Side-chain changes in a nanobody designed against a DUF5615 protein

The starting design was a 118-residue nanobody (VHH), modelled against helices and neighbouring loops of a DUF5615 domain-containing protein from Lewinellaceae. All structures and effects on binding described here came from prediction, and none was measured in a laboratory.

Target sequence: MKFLVDTQLPFKLAVALRRMGFEASHTTDYKNGHLLDDEKIREIAIENQQVIITKDADFFNAYILFGAPPKVLYLTFGNISNKALLTYFQDHFEAIYDLFDADSEIIELSRAGYADRTLST

Starting nanobody: QVQLVESGGGLVQAGGSLRLSCVVSGSTLSGNNMGWYRQAPGKQRELVAAIDTDDDTFYVDSVKGRFTISKDNAKKTVYLQMNSLKPEDTADYFCNLKSDDDPDKDVWGQGTQVTVSS

This is the structural model for those sequences.
Amino acid sequence: MKFLVDTQLPFKLAVALRRMGFEASHTTDYKNGHLLDDEKIREIAIENQQVIITKDADFFNAYILFGAPPKVLYLTFGNISNKALLTYFQDHFEAIYDLFDADSEIIELSRAGYADRTLST
Amino acid sequence: QVQLVESGGGLVQAGGSLRLSCVVSGSTLSGNNMGWYRQAPGKQRELVAAIDTDDDTFYVDSVKGRFTISKDNAKKTVYLQMNSLKPEDTADYFCNLKSDDDPDKDVWGQGTQVTVSS
């Protein structure tokens, strides 16, 4: 299972996930990746079978309208330091990974911990 | 205008060593992520090694223990020391500078070719 970290999140988050043993990339791994719009990022994630990690509500809204793929890890911390952000990932990401591996489609991660937001059929 | 210029690529026999250099102009190294990527023909560009904004390093598993990334802030130069080279290390190697805080600050060099013969 692969992850794509959105441009607005720090590059060091993608590095941290890789150091934890997960397959992760950052949109800026592509030449001019910082110029990719949300539709192109969704297309990349679908093609590469990646879960999108983002703080942008547009990806959450696209999930509500169109479903998975792509699966989404949606961050709702508000303003947060990179150090604190990495700590929340260190504390919760293994459990979140297990939920996606068990076919959860969208997980919210916040200061309160994580919550499965997958829509029921 | 931020510019990155790589050098030090070339042809080397398997088991050999090369040192790549990346000279940065128009920016400091401090406060930025510095990385080396590589791209083999017909493949996607991949991260090889990085120094993040906290000066922590990362290496992809295929190069860990063989490659070392370092920097000299005064010379604005980033290095990749490549030891125990293998034919599968053959690629164009690219230096990259990016900011955690400004997504538009994301700059690439032109690349330097590394070819490892058996």

Numbering is sequential along each chain and follows no antibody scheme. Of the binder's three recognition loops, CDR1 touched target F11, CDR2 met the helical residues K12, V15, R18 and R19, and CDR3 lay against P10, F11 and T28. Binder framework residues Y37, L47 and W108 contacted target D29, F11 and K31, respectively. Each step made one change to the reference, meaning the best design up to that point.

1. D100→S changed a CDR3 aspartate that rested on target P10 and hydrogen-bonded to the backbone of F11. The variant's predicted binding was far weaker than that of the reference, and no reliable pose emerged. Serine is shorter and uncharged, and probably could not replace a carboxylate that accepted a hydrogen bond from the target backbone.

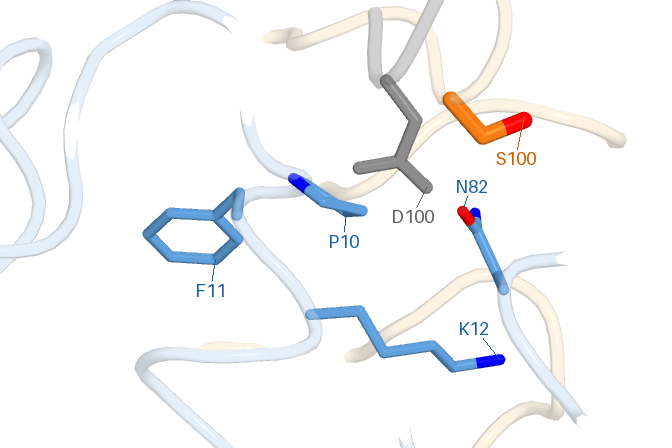
D100→S beside target P10, F11, K12 and N82, with the old side chain in gray, the new one in orange and target residues in blue. Each close-up shows one of several predicted models, with close polar atoms joined by dashes; some don't hold up in repeat predictions, and the text doesn't count them.

2. K98→W replaced a CDR3 lysine lying against target F11 and T28. Predicted binding went down sharply, and the binder could not be placed with confidence. The broad, rigid indole may have been a poor fit for a space occupied by a slender, flexible chain.

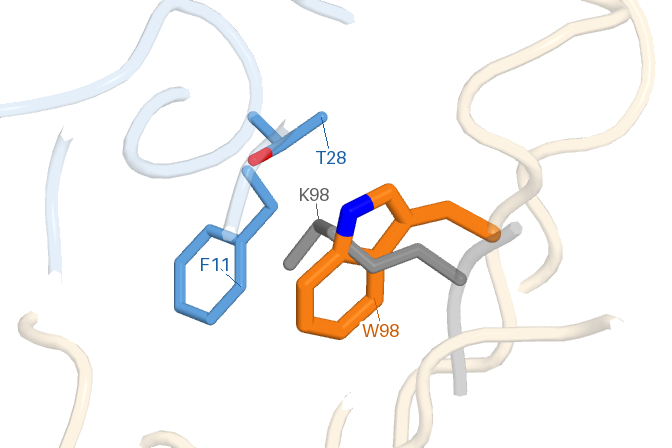
K98→W beside target F11 and T28.

3. D54→N altered the CDR2 aspartate that formed a salt bridge with target K12. Put simply, the binder was predicted to hold the target less tightly. Asparagine still hydrogen-bonded to K12, which suggested that the charge attraction supplied something a neutral partner of similar shape could not.

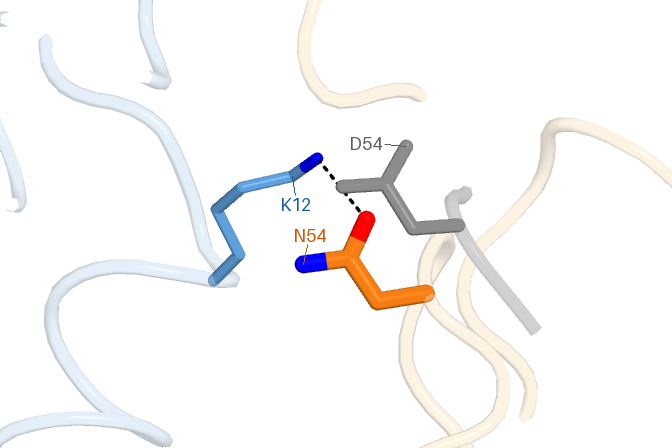
D54→N beside target K12.

4. F58→N removed a CDR2 ring that lay across target V15, R18 and R19. Modelled target engagement was reduced relative to the reference. Asparagine touched V15 and hydrogen-bonded to R18, and binder D52 gained contact with V15. These interactions apparently did not make up for the lost nonpolar surface, which suits valine and the carbon stems of arginines.

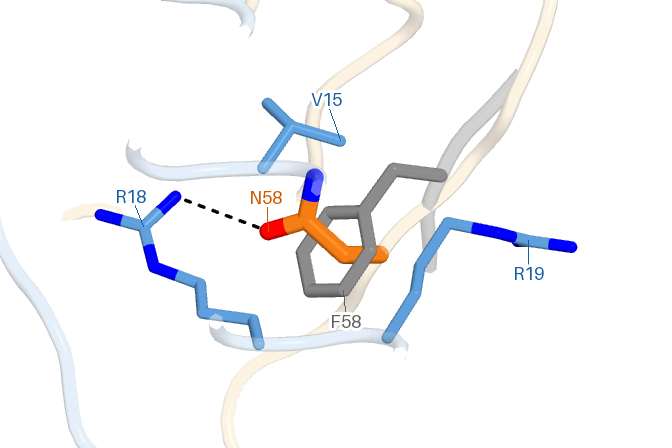
F58→N beside target V15, R18 and R19.

5. F58→Y added a hydroxyl to the same ring over target V15, R18 and R19. This variant's computed binding was stronger, and it became the reference. Tyrosine packed only against R18, so the contacts did not explain the gain, although a ring with a polar tip may suit an arginine-rich surface.

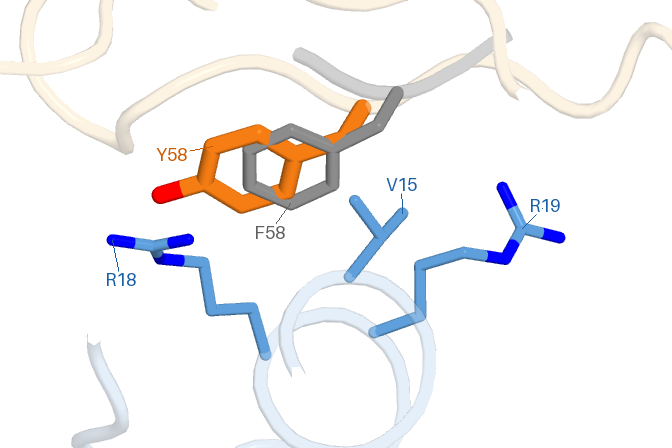
F58→Y beside target V15, R18 and R19.

6. T57→E placed an acid at a CDR2 position whose backbone hydrogen-bonded to target R19. Predicted binding stayed about level, and threonine was retained. Glutamate kept the backbone bond but formed no salt bridge, suggesting that the side chain contributed little here.

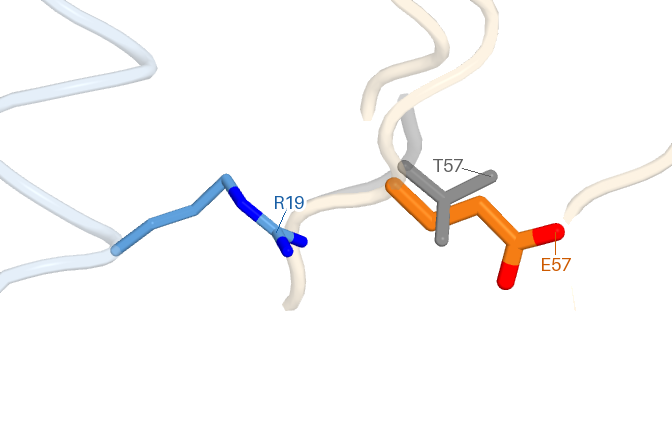
T57→E beside target R19.

7. D100→N neutralized the CDR3 aspartate, which in this reference touched target P10 and K12 and hydrogen-bonded to the backbone of F11 and K12. The change was expected to loosen the binder's hold. Asparagine retained only the packing against K12. A carboxylate can accept hydrogen bonds through both oxygens, and the amide probably could not reproduce that arrangement.

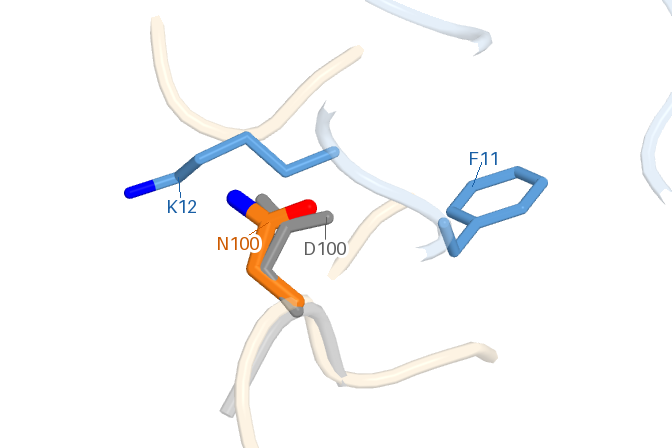
D100→N beside target F11 and K12, with the old binder laid onto the new pose.

8. N33→Y enlarged the CDR1 residue that contacted target F11. The predicted effect was reduced engagement of the target. Tyrosine reached both F11 and V15, but the pose shifted. Binder T53 and D54 lost their bonds to target K12, with D54 pairing with R19 instead, while binder D100 left target P10 and formed a salt bridge with K12. The added bulk seemed to have displaced a more favorable polar network.

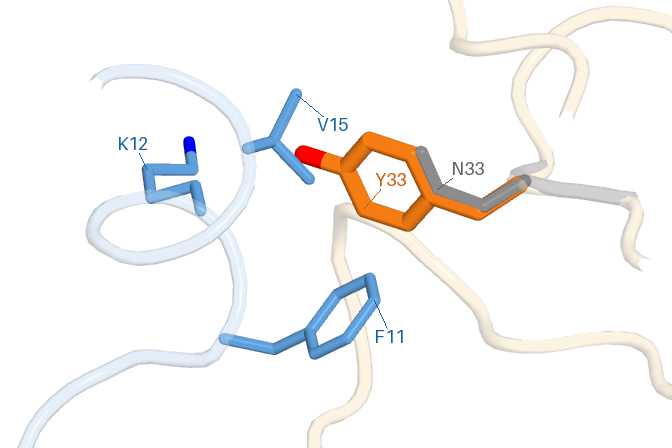
N33→Y beside target F11, K12 and V15, with the old binder laid onto the new pose.

9. Y58→K exchanged the CDR2 tyrosine resting on target R18 for a positively charged residue. Binding of this variant was predicted to be far weaker than that of the reference, with no dependable pose. Repulsion from target R18 and R19, together with loss of the ring's surface, was a plausible cause.

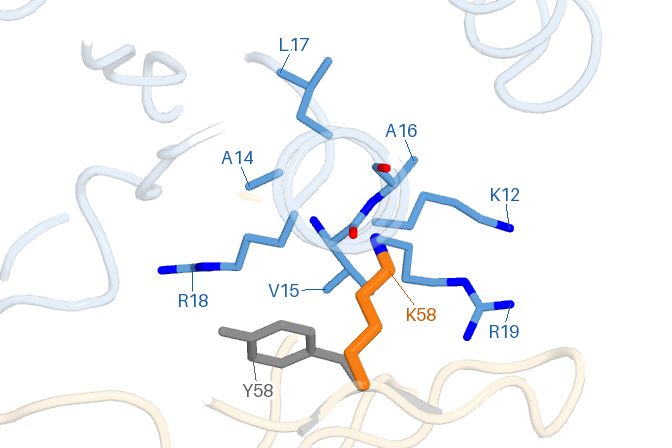
Y58→K near target V15, R18 and R19, with the variant laid onto the earlier design's pose.

10. P103→N changed a CDR3 proline that only grazed target T7, Q8 and H34. Computed binding went down. Asparagine packed against T7, so the closer contact did not account for the result. Proline restricts the backbone and may have helped to hold the loop in shape.

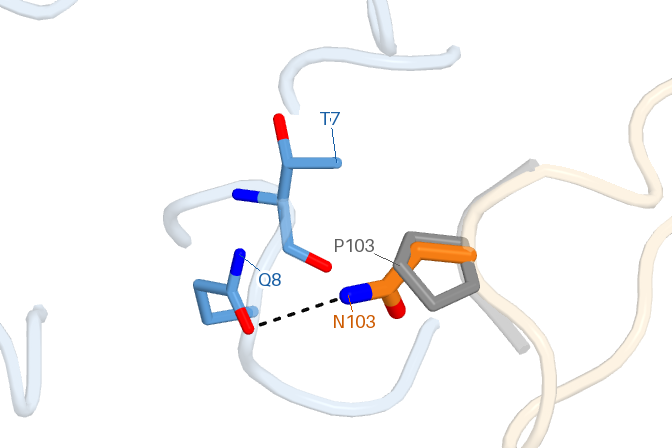
P103→N beside target T7 and Q8.

11. D104→Q removed the charge from a CDR3 residue in marginal contact with target H34. The binder was predicted to hold on about as before, and the change was not kept. Glutamine likewise only brushed H34, consistent with a position at the edge of the interface.

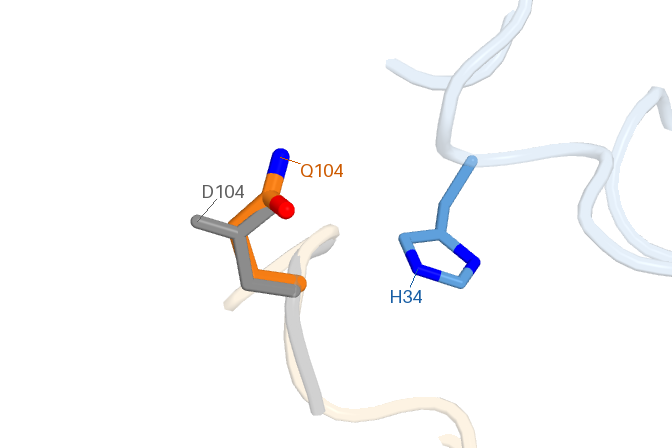
D104→Q beside target H34.

12. K98→I replaced the CDR3 lysine, which here lay against target F11 and T28 and hydrogen-bonded to both the side chain and backbone of T28. Modelled engagement was greatly reduced, and the binder's placement was uncertain. Isoleucine offers nonpolar surface but lacks lysine's reach and amino group, which the bonds to T28 probably required.

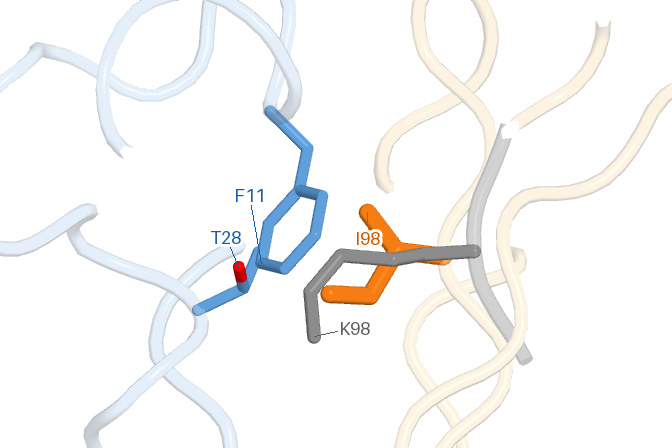
K98→I beside target F11 and T28.

13. D101→H changed a CDR3 aspartate that lightly touched target N82. The variant's expected binding was weaker than that of the reference. Histidine made similarly slight contact with N82, leaving the loss without a clear structural explanation.

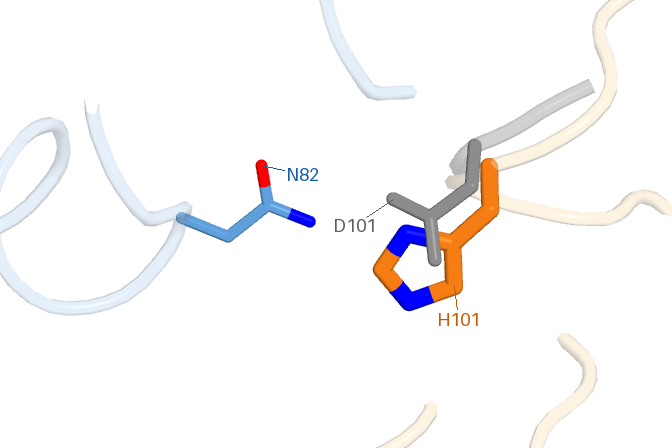
D101→H beside target N82.

14. T57→D introduced a short acid at the CDR2 position whose backbone bonded to target R19. Predicted binding hardly moved, and threonine remained. Aspartate only skimmed R19 and lacked the backbone bond. Neither that bond nor an added negative charge appeared decisive at this position.

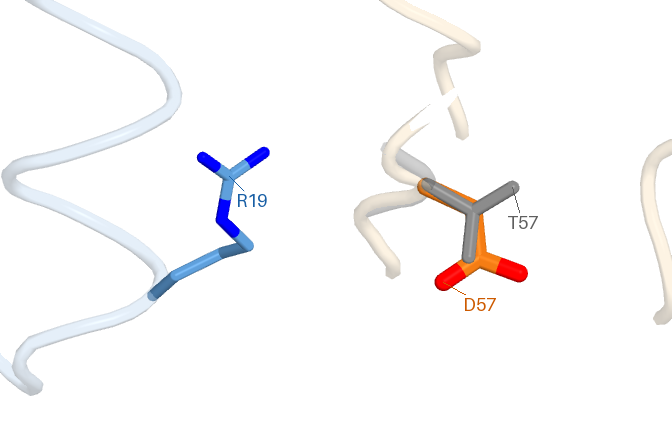
T57→D beside target R19.

15. D52→S put a smaller, neutral residue at a CDR2 site in faint contact with target K12 and V15. In short, the binder was predicted to grip more tightly, and S52 joined Y58 in the reference. Serine's own contacts remained slight, while binder W108 regained its packing against target K31. A small hydroxyl group may have been easier to accommodate near V15 than a carboxylate, which is costly to shield from water.

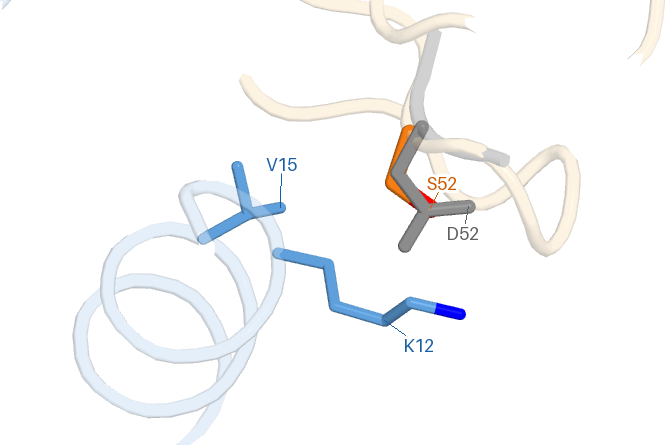
D52→S beside target K12 and V15.

16. S52→A removed the hydroxyl from that serine, at the fringe of target K12 and V15. The computed effect was a large drop in engagement. Alanine grazed only K12, the salt bridge from binder D54 to target K12 disappeared, and binder K98 lost its bond to the target T28 backbone. The hydroxyl may have supported the shape of CDR2, and through it the seating of the whole binder.

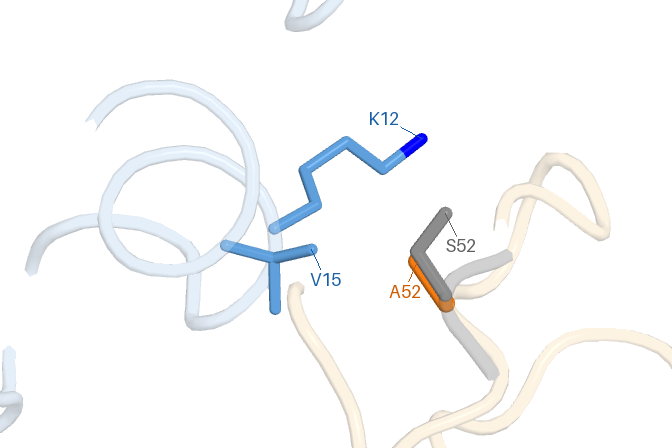
S52→A beside target K12 and V15.

17. K98→E reversed the charge of the CDR3 residue that touched target F11 and T28 and bonded to the T28 backbone. This variant was predicted to bind far more weakly than the reference and gave no trustworthy pose. Charged glutamate cannot donate a hydrogen bond to a backbone carbonyl, and nearby target D29 may also have repelled it.

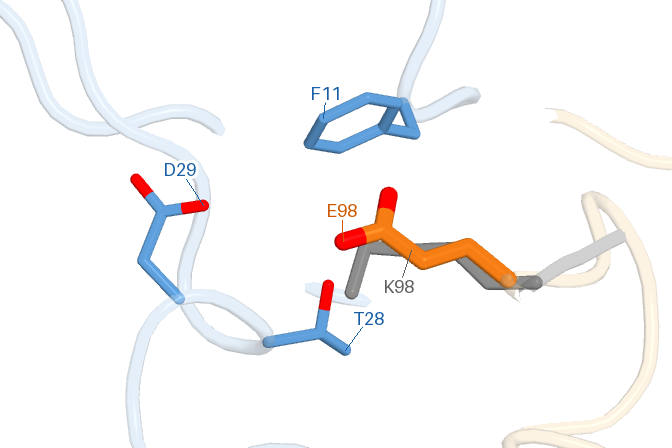
K98→E beside target F11, T28 and D29, with the variant laid onto the earlier design's pose.

18. K98→L substituted a nonpolar chain for the same lysine against target F11 and T28. Predicted binding fell steeply, and the pose was again unresolved. Taken with the tryptophan, isoleucine and glutamate results, this suggested a need for both lysine's long stem and its positive, hydrogen-bonding tip.

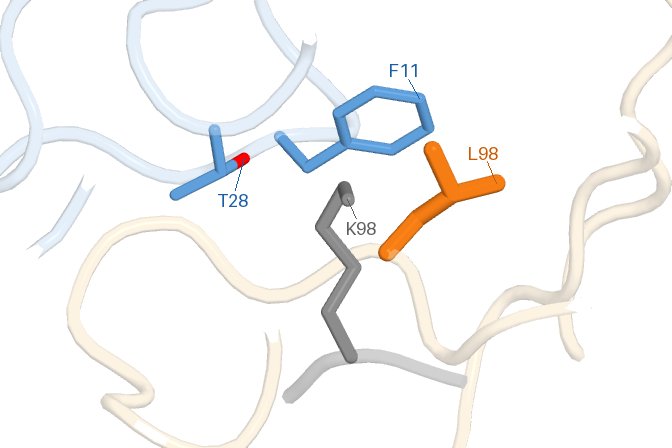
K98→L beside target F11 and T28.

19. Y58→I replaced the CDR2 ring on target R18 with a branched aliphatic side chain. The binder was predicted to stick more tightly, and the change was kept. Isoleucine contacted target V15, R18 and R19, and the backbone of binder Y59 gained a hydrogen bond to R18. A compact nonpolar group probably covered this patch while letting the neighbouring backbone approach the helix.

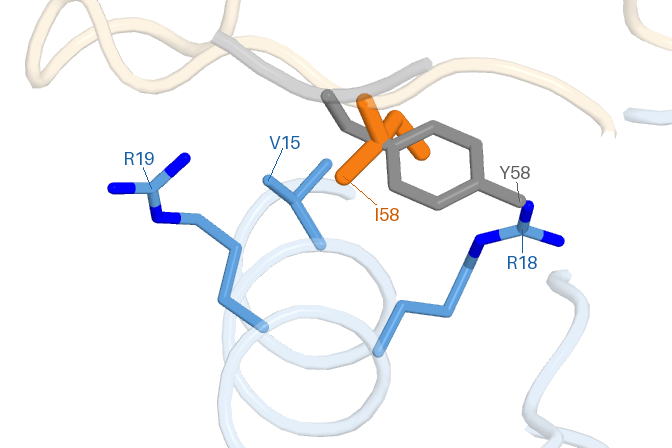
Y58→I beside target V15, R18 and R19.

The best design overall came from step 19 and differed from the start by D52→S and F58→I. Its predicted binding was far stronger than that of the starting design, and its interface was modelled with confidence.

Final nanobody: QVQLVESGGGLVQAGGSLRLSCVVSGSTLSGNNMGWYRQAPGKQRELVAAISTDDDTIYVDSVKGRFTISKDNAKKTVYLQMNSLKPEDTADYFCNLKSDDDPDKDVWGQGTQVTVSS

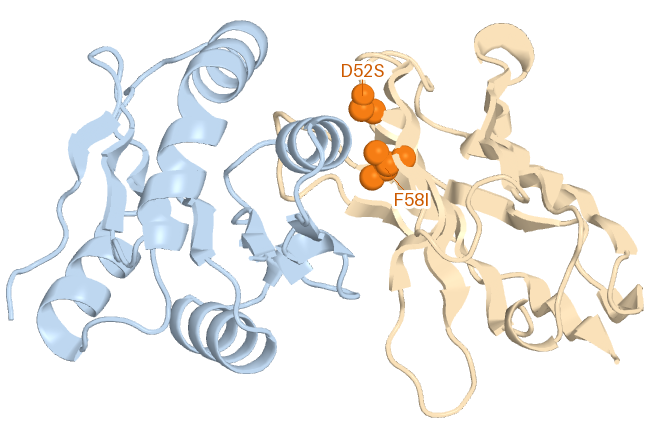
The whole final complex, with the target in pale blue, the binder in pale orange and the changed side chains, S52 and I58, as orange spheres.

The predictions favored a binder that kept two CDR3 anchors: lysine at 98, lying on target F11 and bonding to the T28 backbone, and aspartate at 100, bonding to the backbone of target F11 and K12. In CDR2 they favored a negative charge at 54 to pair with target K12, a small hydroxyl-bearing residue at 52, and an uncharged, largely nonpolar residue at 58 over target V15, R18 and R19, where isoleucine did best among those tried. Around these positions, the final model placed binder N33 and A50 on target F11, and paired binder Y37, T53, D56, D101 and W108 with target D29, K12, R19, N82 and K31, respectively.

The predictions disfavored every replacement tried at binder positions 98 and 100, as well as a neutral amide at 54, alanine at 52, lysine or asparagine at 58, and a bulky tyrosine at 33. They also favored keeping binder D101 and P103, despite their light contacts when tested. Positions 57 and 104 tolerated the changes tried, without predicted gain.